# A nanobody against ribosomal protein L22

Our target is 50S ribosomal protein L22 from a Thermodesulfobacteriota bacterium.

Target sequence: MAKKNDKPYLLMKAVGALEKHRNLNEKEAFRIATVALQAVGLLRPRTQKLTRWGKILQRRMKISRAKRKRK

Starting nanobody, numbered sequentially along its chain: QVQLVESGGGLVQAGASLRLSCAASGSIFTSPNGFMGWYRQAPGKQRELVAAIVLKYGVINYADSVKGRFTISRDRAKNMVYLQMNSLKPEDTAVYYCNFIEDVLLASGNSWGQGTQVTVSS

Here is the predicted structure of the unmutated complex.
Amino acid sequence: MAKKNDKPYLLMKAVGALEKHRNLNEKEAFRIATVALQAVGLLRPRTQKLTRWGKILQRRMKISRAKRKRK
Amino acid sequence: QVQLVESGGGLVQAGASLRLSCAASGSIFTSPNGFMGWYRQAPGKQRELVAAIVLKYGVINYADSVKGRFTISRDRAKNMVYLQMNSLKPEDTAVYYCNFIEDVLLASGNSWGQGTQVTVSS
Repeated sequence: MAKKNDKPYLLMKAVGALEKHRNLNEKEAFRIATVALQAVGLLRPRTQKLTRWGKILQRRMKISRAKRKRK
Repeated sequence: QVQLVESGGGLVQAGASLRLSCAASGSIFTSPNGFMGWYRQAPGKQRELVAAIVLKYGVINYADSVKGRFTISRDRAKNMVYLQMNSLKPEDTAVYYCNFIEDVLLASGNSWGQGTQVTVSS
């Protein structure tokens, strides 16, 4: 069983959003997030590893978050 | 619910260009995690992602088979997304669908158009 610390930030953001806004438990949120992100090409098929496109999006999201926290 | 209508398909010779348009009935820029994608499906094959954009960040992806030939773009004022297809090949023959996901992180608000046929003859 893979640990949460080994998961990409992008995946963990989706999991957190699902848990918070759709009241899903952790296992359900991981399953739905994984399938949804694979379907749009942000995760590699049959894995939880980011595609090149997924890495680019994740970097952009982290930059946006860092700007908000400076205040 | 957002309704999507594709247009711009047709029958062309190999090497030609086409521009597909996707018109949305409602705002597609209201969610920070909005996704627009172009998919295609040839007879007897599974639907495949061709090009996609995450709208807020402008992050764009292309399938390897179309990279360098196809360009996804958007017109925020007209609420439109486009797919410019250059150097068309017979293997690009398919029905092309546009797809909108209101929030890709929540896997919510998924809409599909009816599709537009693109046929490329040798």

However believable they seem, the structures and binding outcomes here are computed, not measured.

## CDR1 and CDR3 at the interface

We begin with F35Y in the binder's CDR1, and predicted binding is essentially unchanged. Either ring rests against the target's Val40 and Trp53, so the added hydroxyl seems to offer little here. The starting design remains the reference, the best so far, on which each new design is built.

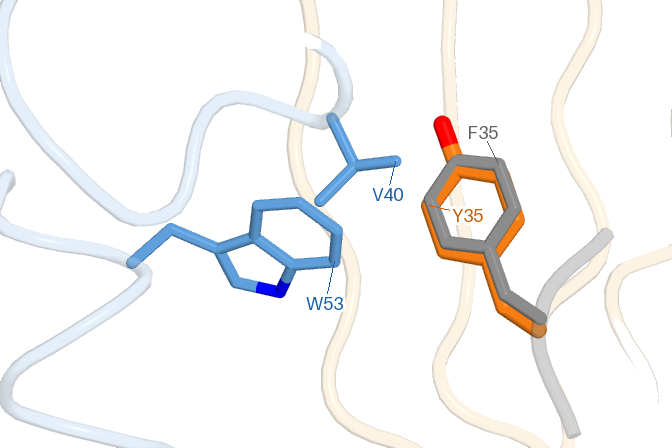
F35Y, with the old side chain in gray, the new one in orange, and target Val40 and Trp53 in blue. The close-ups each come from a single predicted structure, whose polar contacts are dashed; only those that persist from model to model count as bonds in the text.

Now take L106E in CDR3, which comes out about level in the prediction. Leucine lies against the target's Ala17, Leu18 and His21, with a backbone hydrogen bond to Arg22. Glutamate gives up Leu18 but adds a hydrogen bond to His21, perhaps an even trade. We keep leucine.

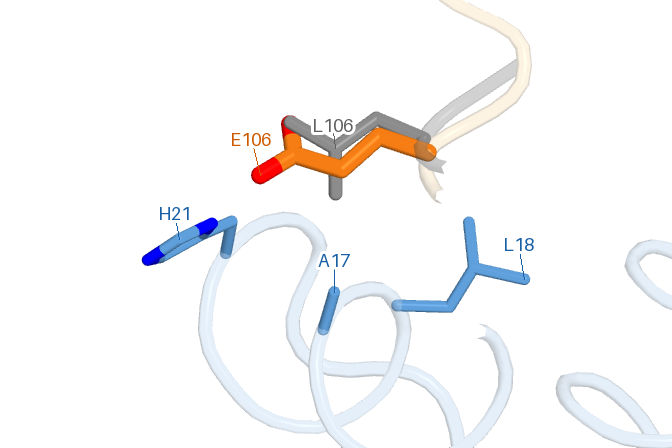
L106E beside target Ala17, Leu18 and His21.

Next door, A107V makes the modelled interaction weaker. Alanine only grazes the target's Arg22, Ile32 and Ala36. Valine settles against Ala36 and makes a backbone hydrogen bond to Arg22, but binder Leu106 loses target Leu18. The branched side chain may be nudging its neighbour out of place.

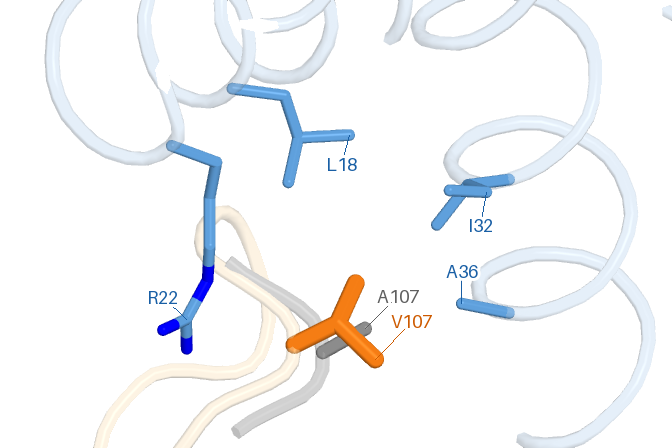
A107V among target Leu18, Arg22, Ile32 and Ala36.

With V104Q and L106Y together, the modelled interface deteriorates sharply. Binder position 104 leaves target Val40 and merely brushes His21, while Tyr106 trades leucine's contacts for target Leu37. The whole nanobody shifts, and new contacts from its Phe35 and Tyr39 apparently cannot compensate. Either replacement could be responsible.

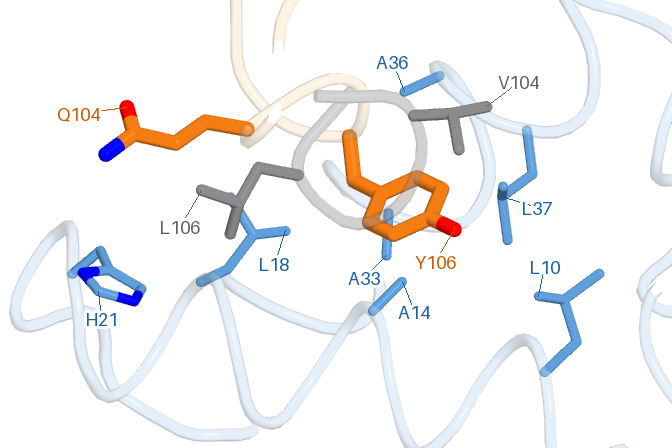
L106Y and V104Q, with the old binder laid onto the new pose, near target residues including Leu18, His21 and Leu37.

## CDR2 and CDR3 along the target's helices

The design combining A52F and L105F is expected to be a much weaker binder. In the reference, Ala52 of CDR2 meets target Trp53, and Leu105 of CDR3 meets target Ala14. The larger rings may not fit, but no reliable pose emerges, so we cannot inspect their contacts.

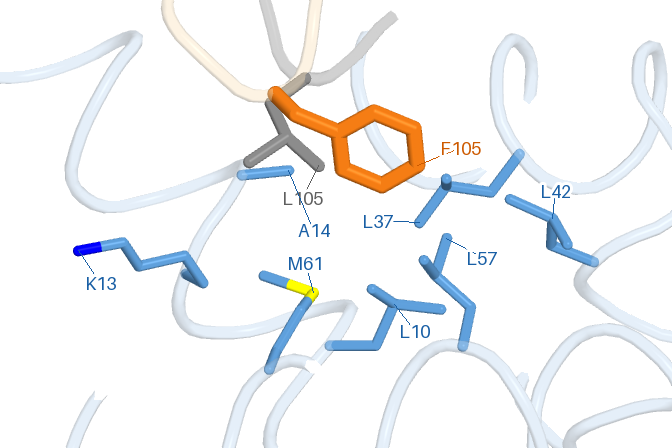
L105F with surrounding target residues, including Leu10, Lys13 and Ala14.

What about V59N alone? Predicted binding is greatly reduced. This CDR2 valine nestles among the target's Trp53, Ile56, Leu57 and Arg60, whereas the asparagine variant cannot be placed with confidence. A polar amide probably pays too much to shed its water against such a greasy patch.

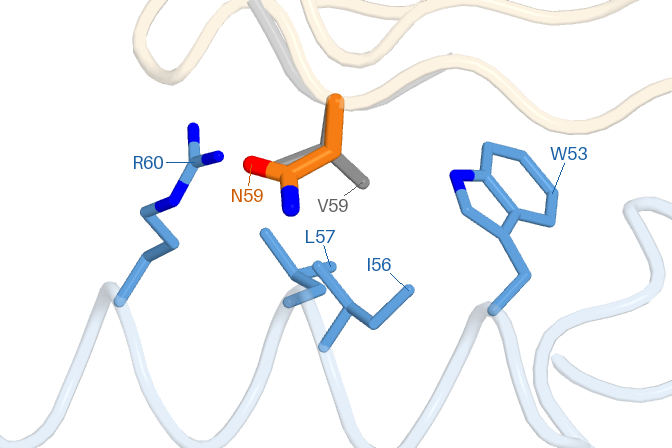
V59N laid onto the earlier design's pose, with target Trp53, Ile56, Leu57 and Arg60.

Pair F35Y with A107V, and the design comes out behind in the prediction. Tyr35 keeps the contacts with target Val40 and Trp53. Val107 again reaches target Ala36, and binder Leu106 again loses target Leu18. Since this echoes A107V alone, the valine is the likely cause.

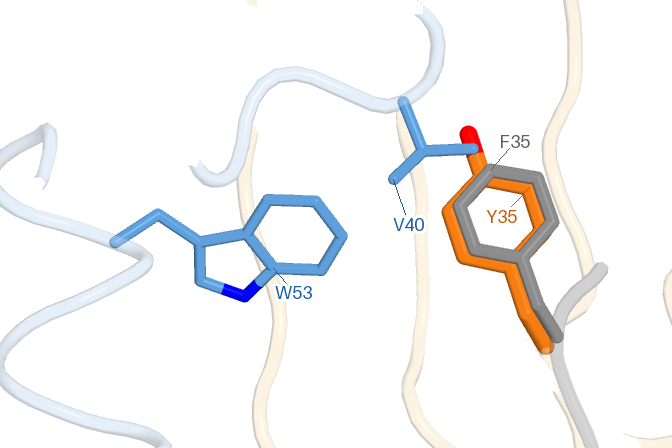
F35Y in this pairing, beside target Val40 and Trp53.

With G58I and L105G, the modelled interaction gets weaker. In CDR2, position 58 goes from a glancing touch on target Arg60 to a backbone hydrogen bond. Gly105, however, only skims target Ala14 and Leu18, where leucine sat against Ala14. Lost packing or a looser loop could outweigh the new bond, though the replacements are not separated.

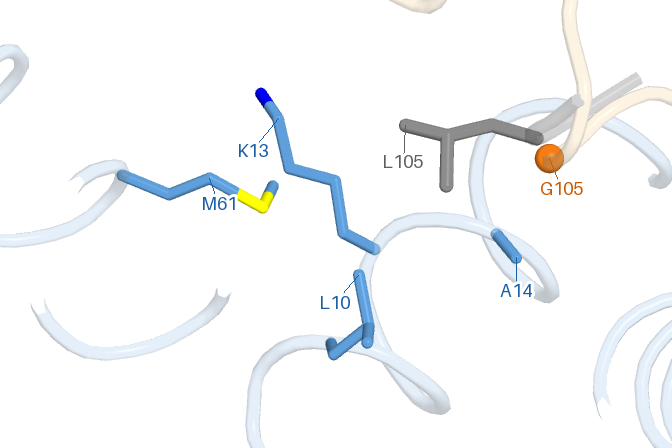
L105G with target Leu10, Lys13, Ala14 and Met61.

Next come P32R in CDR1 and V54I in CDR2, and predicted binding is improved. Ile54 touches target Trp53 and Leu57 just as valine does, and its extra carbon may fill the space better. Pro32 has no lasting contact, while Arg32 approaches the like charge of target Arg68. Binder Val104 also loses target Val40, so the contacts do not readily explain the gain. Both replacements enter the new reference.

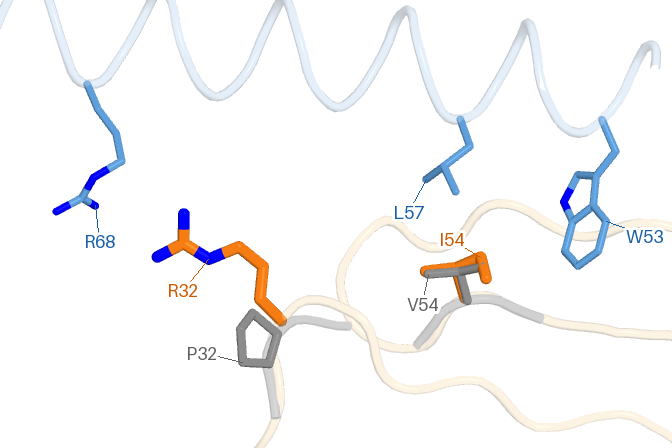
V54I and P32R with target Trp53, Leu57 and Arg68.

Add I60P and L105Q to that reference, and the modelled interface deteriorates. Pro60 makes a backbone hydrogen bond to target Trp53, which isoleucine hardly reaches, and Gln105 contacts target Lys13 as well as Ala14. Binder Val59 also gains a backbone bond to Trp53 but loses target Leu57, and binder Lys56 nears the positive target Arg68. Those costs may outweigh the added bonds.

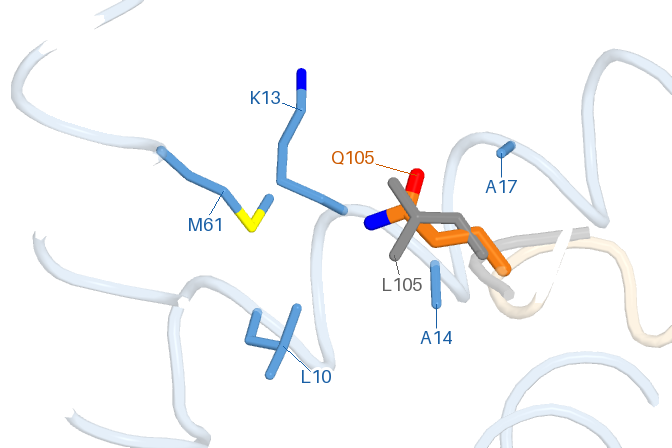
L105Q near target residues including Lys13, Ala14 and Ala17.

V59A with L105P falls far behind in the prediction. Ala59 retains only a faint touch on target Trp53 in place of valine's broad packing. Pro105 still meets target Ala14, though it may constrain the loop. Proline's share is unknown, but recall V59N: position 59 seems to need both bulk and hydrophobicity.

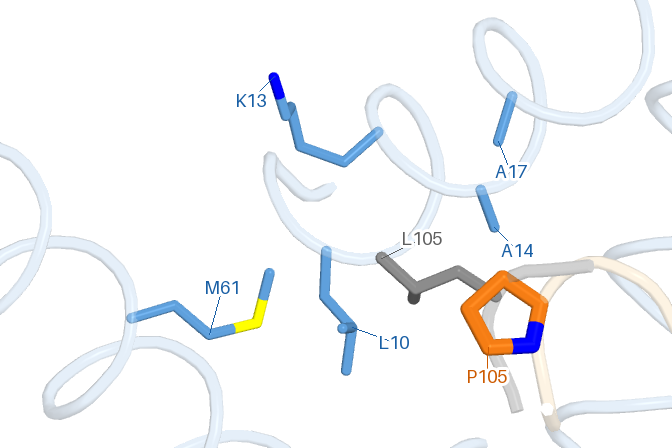
L105P near target residues including Leu10, Lys13 and Ala14.

## Around target Trp53 and the rim

We return to F35Y, now alongside Arg32 and Ile54, and the modelled interaction gets stronger. The ring's partners are target Val40 and Trp53 both before and after, so the contacts offer no explanation. The value of a replacement can apparently depend on the surrounding sequence. Tyr35 joins the reference.

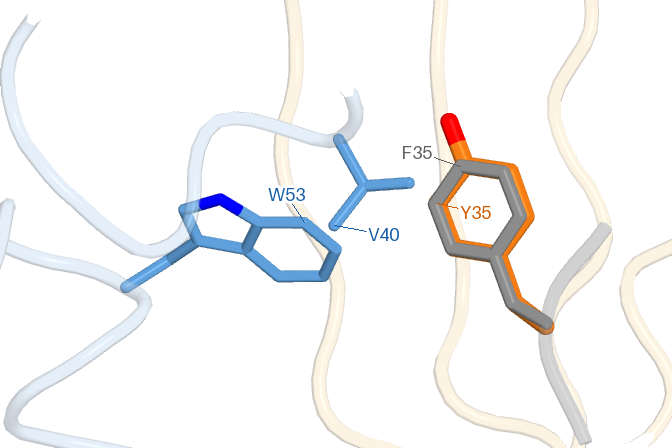
F35Y with target Val40 and Trp53.

S108G, in CDR3, leaves predicted binding about the same. Serine has no stable partner, glycine just grazes target Arg22, and binder Leu106 slips off target Leu18. Notice that losing Leu18 does not always carry a cost, so it may be only part of the A107V story. Serine stays.

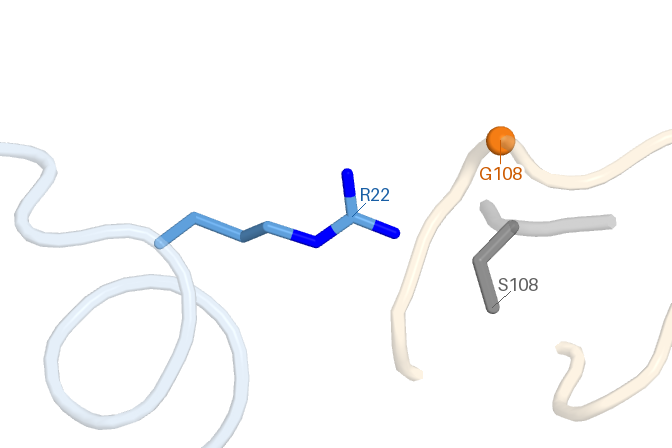
S108G beside target Arg22.

With I101V and L105H, both in CDR3, we expect a far weaker binder. Position 101 scarcely reaches target Val40 either way, and histidine keeps leucine's contact with target Ala14. Binder Val59 and Val104 even regain target Trp53 and Val40, respectively. The contacts do not account for the drop, although a polar ring may suit position 105 poorly.

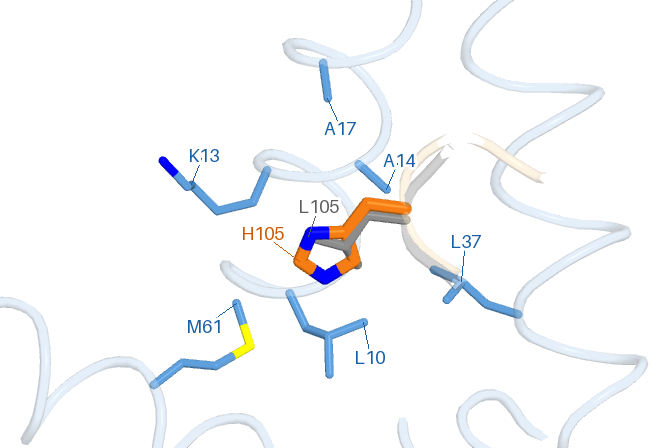
L105H among target residues including Lys13, Ala14 and Leu37.

The design with R32N and S108V roughly ties with the reference in the prediction. Asn32 gives up arginine's packing against target Arg68, but also escapes the like charge. Val108 gains a contact with target Arg22 that serine lacks, and binder Leu105 picks up target Lys13. These effects may be small or may cancel, and neither replacement is kept.

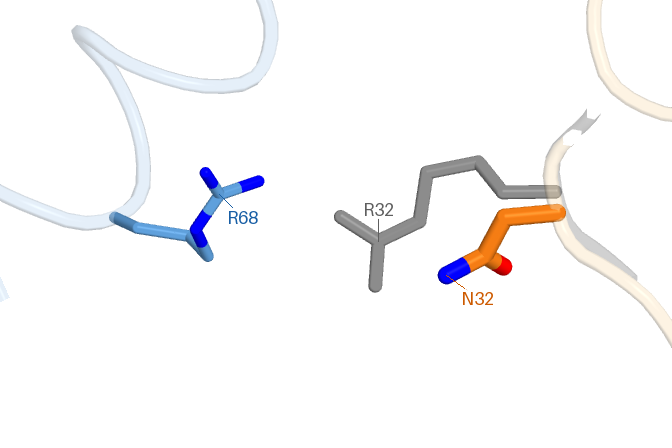
R32N beside target Arg68.

After N61K in CDR2, the modelled interface holds about steady. Asparagine and lysine both lean on target Trp53, suggesting that this spot tolerates a longer, charged side chain without profiting from it. The reference keeps asparagine.

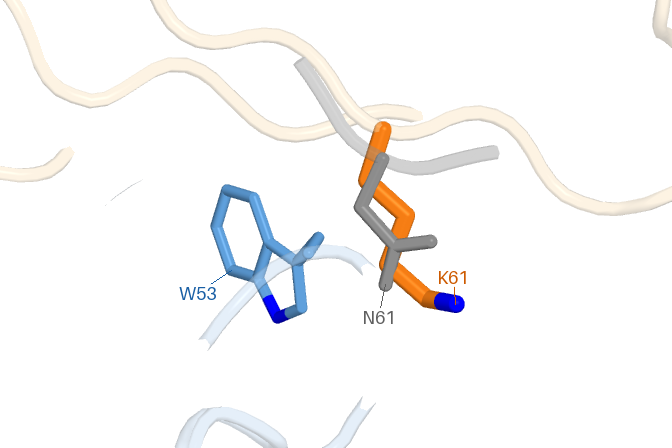
N61K beside target Trp53.

T30S in CDR1, together with K56Y in CDR2, comes out ahead in the prediction. Position 30 has no consistent contact before or after. Tyr56 lightly touches target Ser64, where lysine has no regular partner, and binder Leu105 gains target Lys13. Removing a positive charge near this basic stretch of the target may help, but neither replacement is tested alone. Both are carried forward.

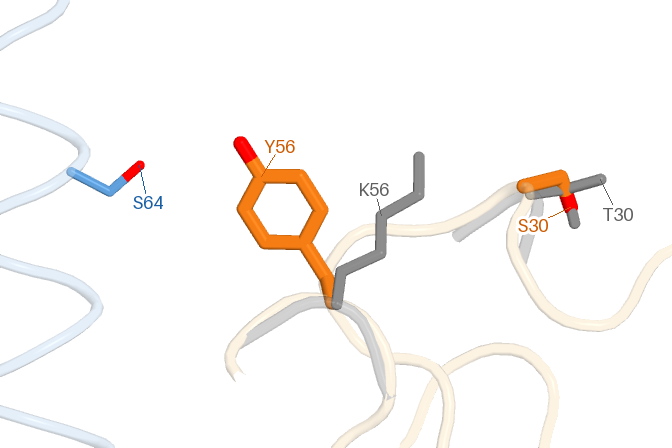
K56Y and T30S with target Ser64.

With I53Y in CDR2, predicted binding is reduced. The binder's isoleucine only brushes target Trp53, and tyrosine makes no lasting contact. Binder Gly58 gains a backbone hydrogen bond to target Arg60, and Val59 regains target Trp53, so the contacts leave the loss unexplained. Perhaps the large ring disturbs the nanobody's own packing.

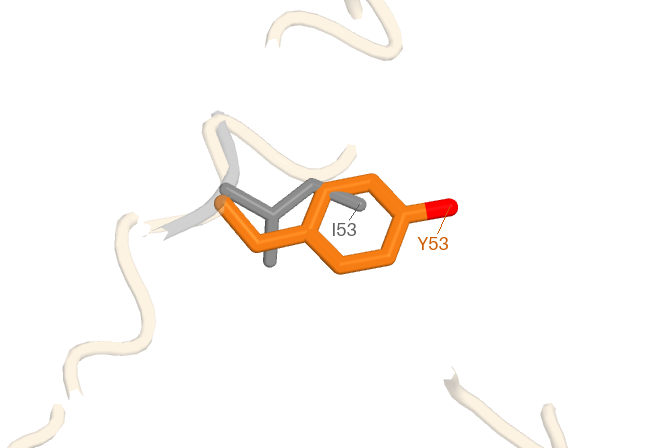
I53Y, with no target residue close enough to be drawn.

## The interface as a whole

The best design overall carries T30S, P32R, F35Y, V54I and K56Y. It is expected to be a much stronger binder than the starting nanobody, and its interface is modelled with confidence.

Final sequence: QVQLVESGGGLVQAGASLRLSCAASGSIFSSRNGYMGWYRQAPGKQRELVAAIILYYGVINYADSVKGRFTISRDRAKNMVYLQMNSLKPEDTAVYYCNFIEDVLLASGNSWGQGTQVTVSS

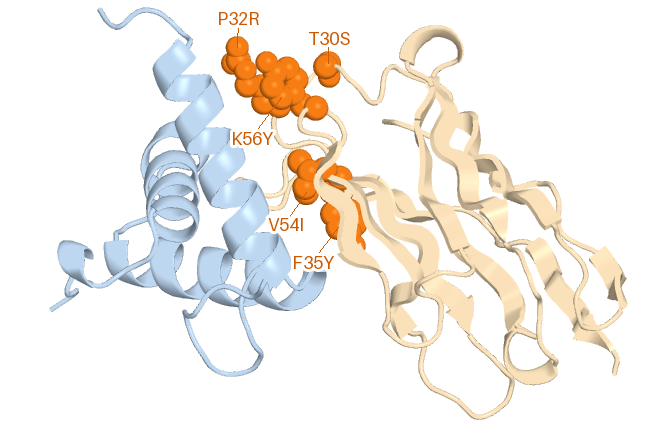
The final complex, with the target in pale blue, the binder in pale orange, and side chains that differ from the start as orange spheres.

So what does this target want? The predictions favor hydrophobic cover for its helix from Trp53 to Met61. On the binder, that means a small Ala52, branched Ile54 and Val59, and aromatic Tyr35 and Tyr57, the latter adding a backbone hydrogen bond to target Arg60. Position 61 accepts asparagine or lysine. Ile54 with Arg32, and Tyr56 with Ser30, are supported only as pairs.

Along the target's Lys13 to Arg22, the predictions favor binder Leu105 and Leu106, with glutamate tolerated at 106. Every design replacing Leu105 falls behind, though each carries a second change. They argue against a polar or smaller residue at 59, valine at 107 and tyrosine at binder position 53, and they suggest that an extra hydrogen bond is no reason by itself to give up existing packing.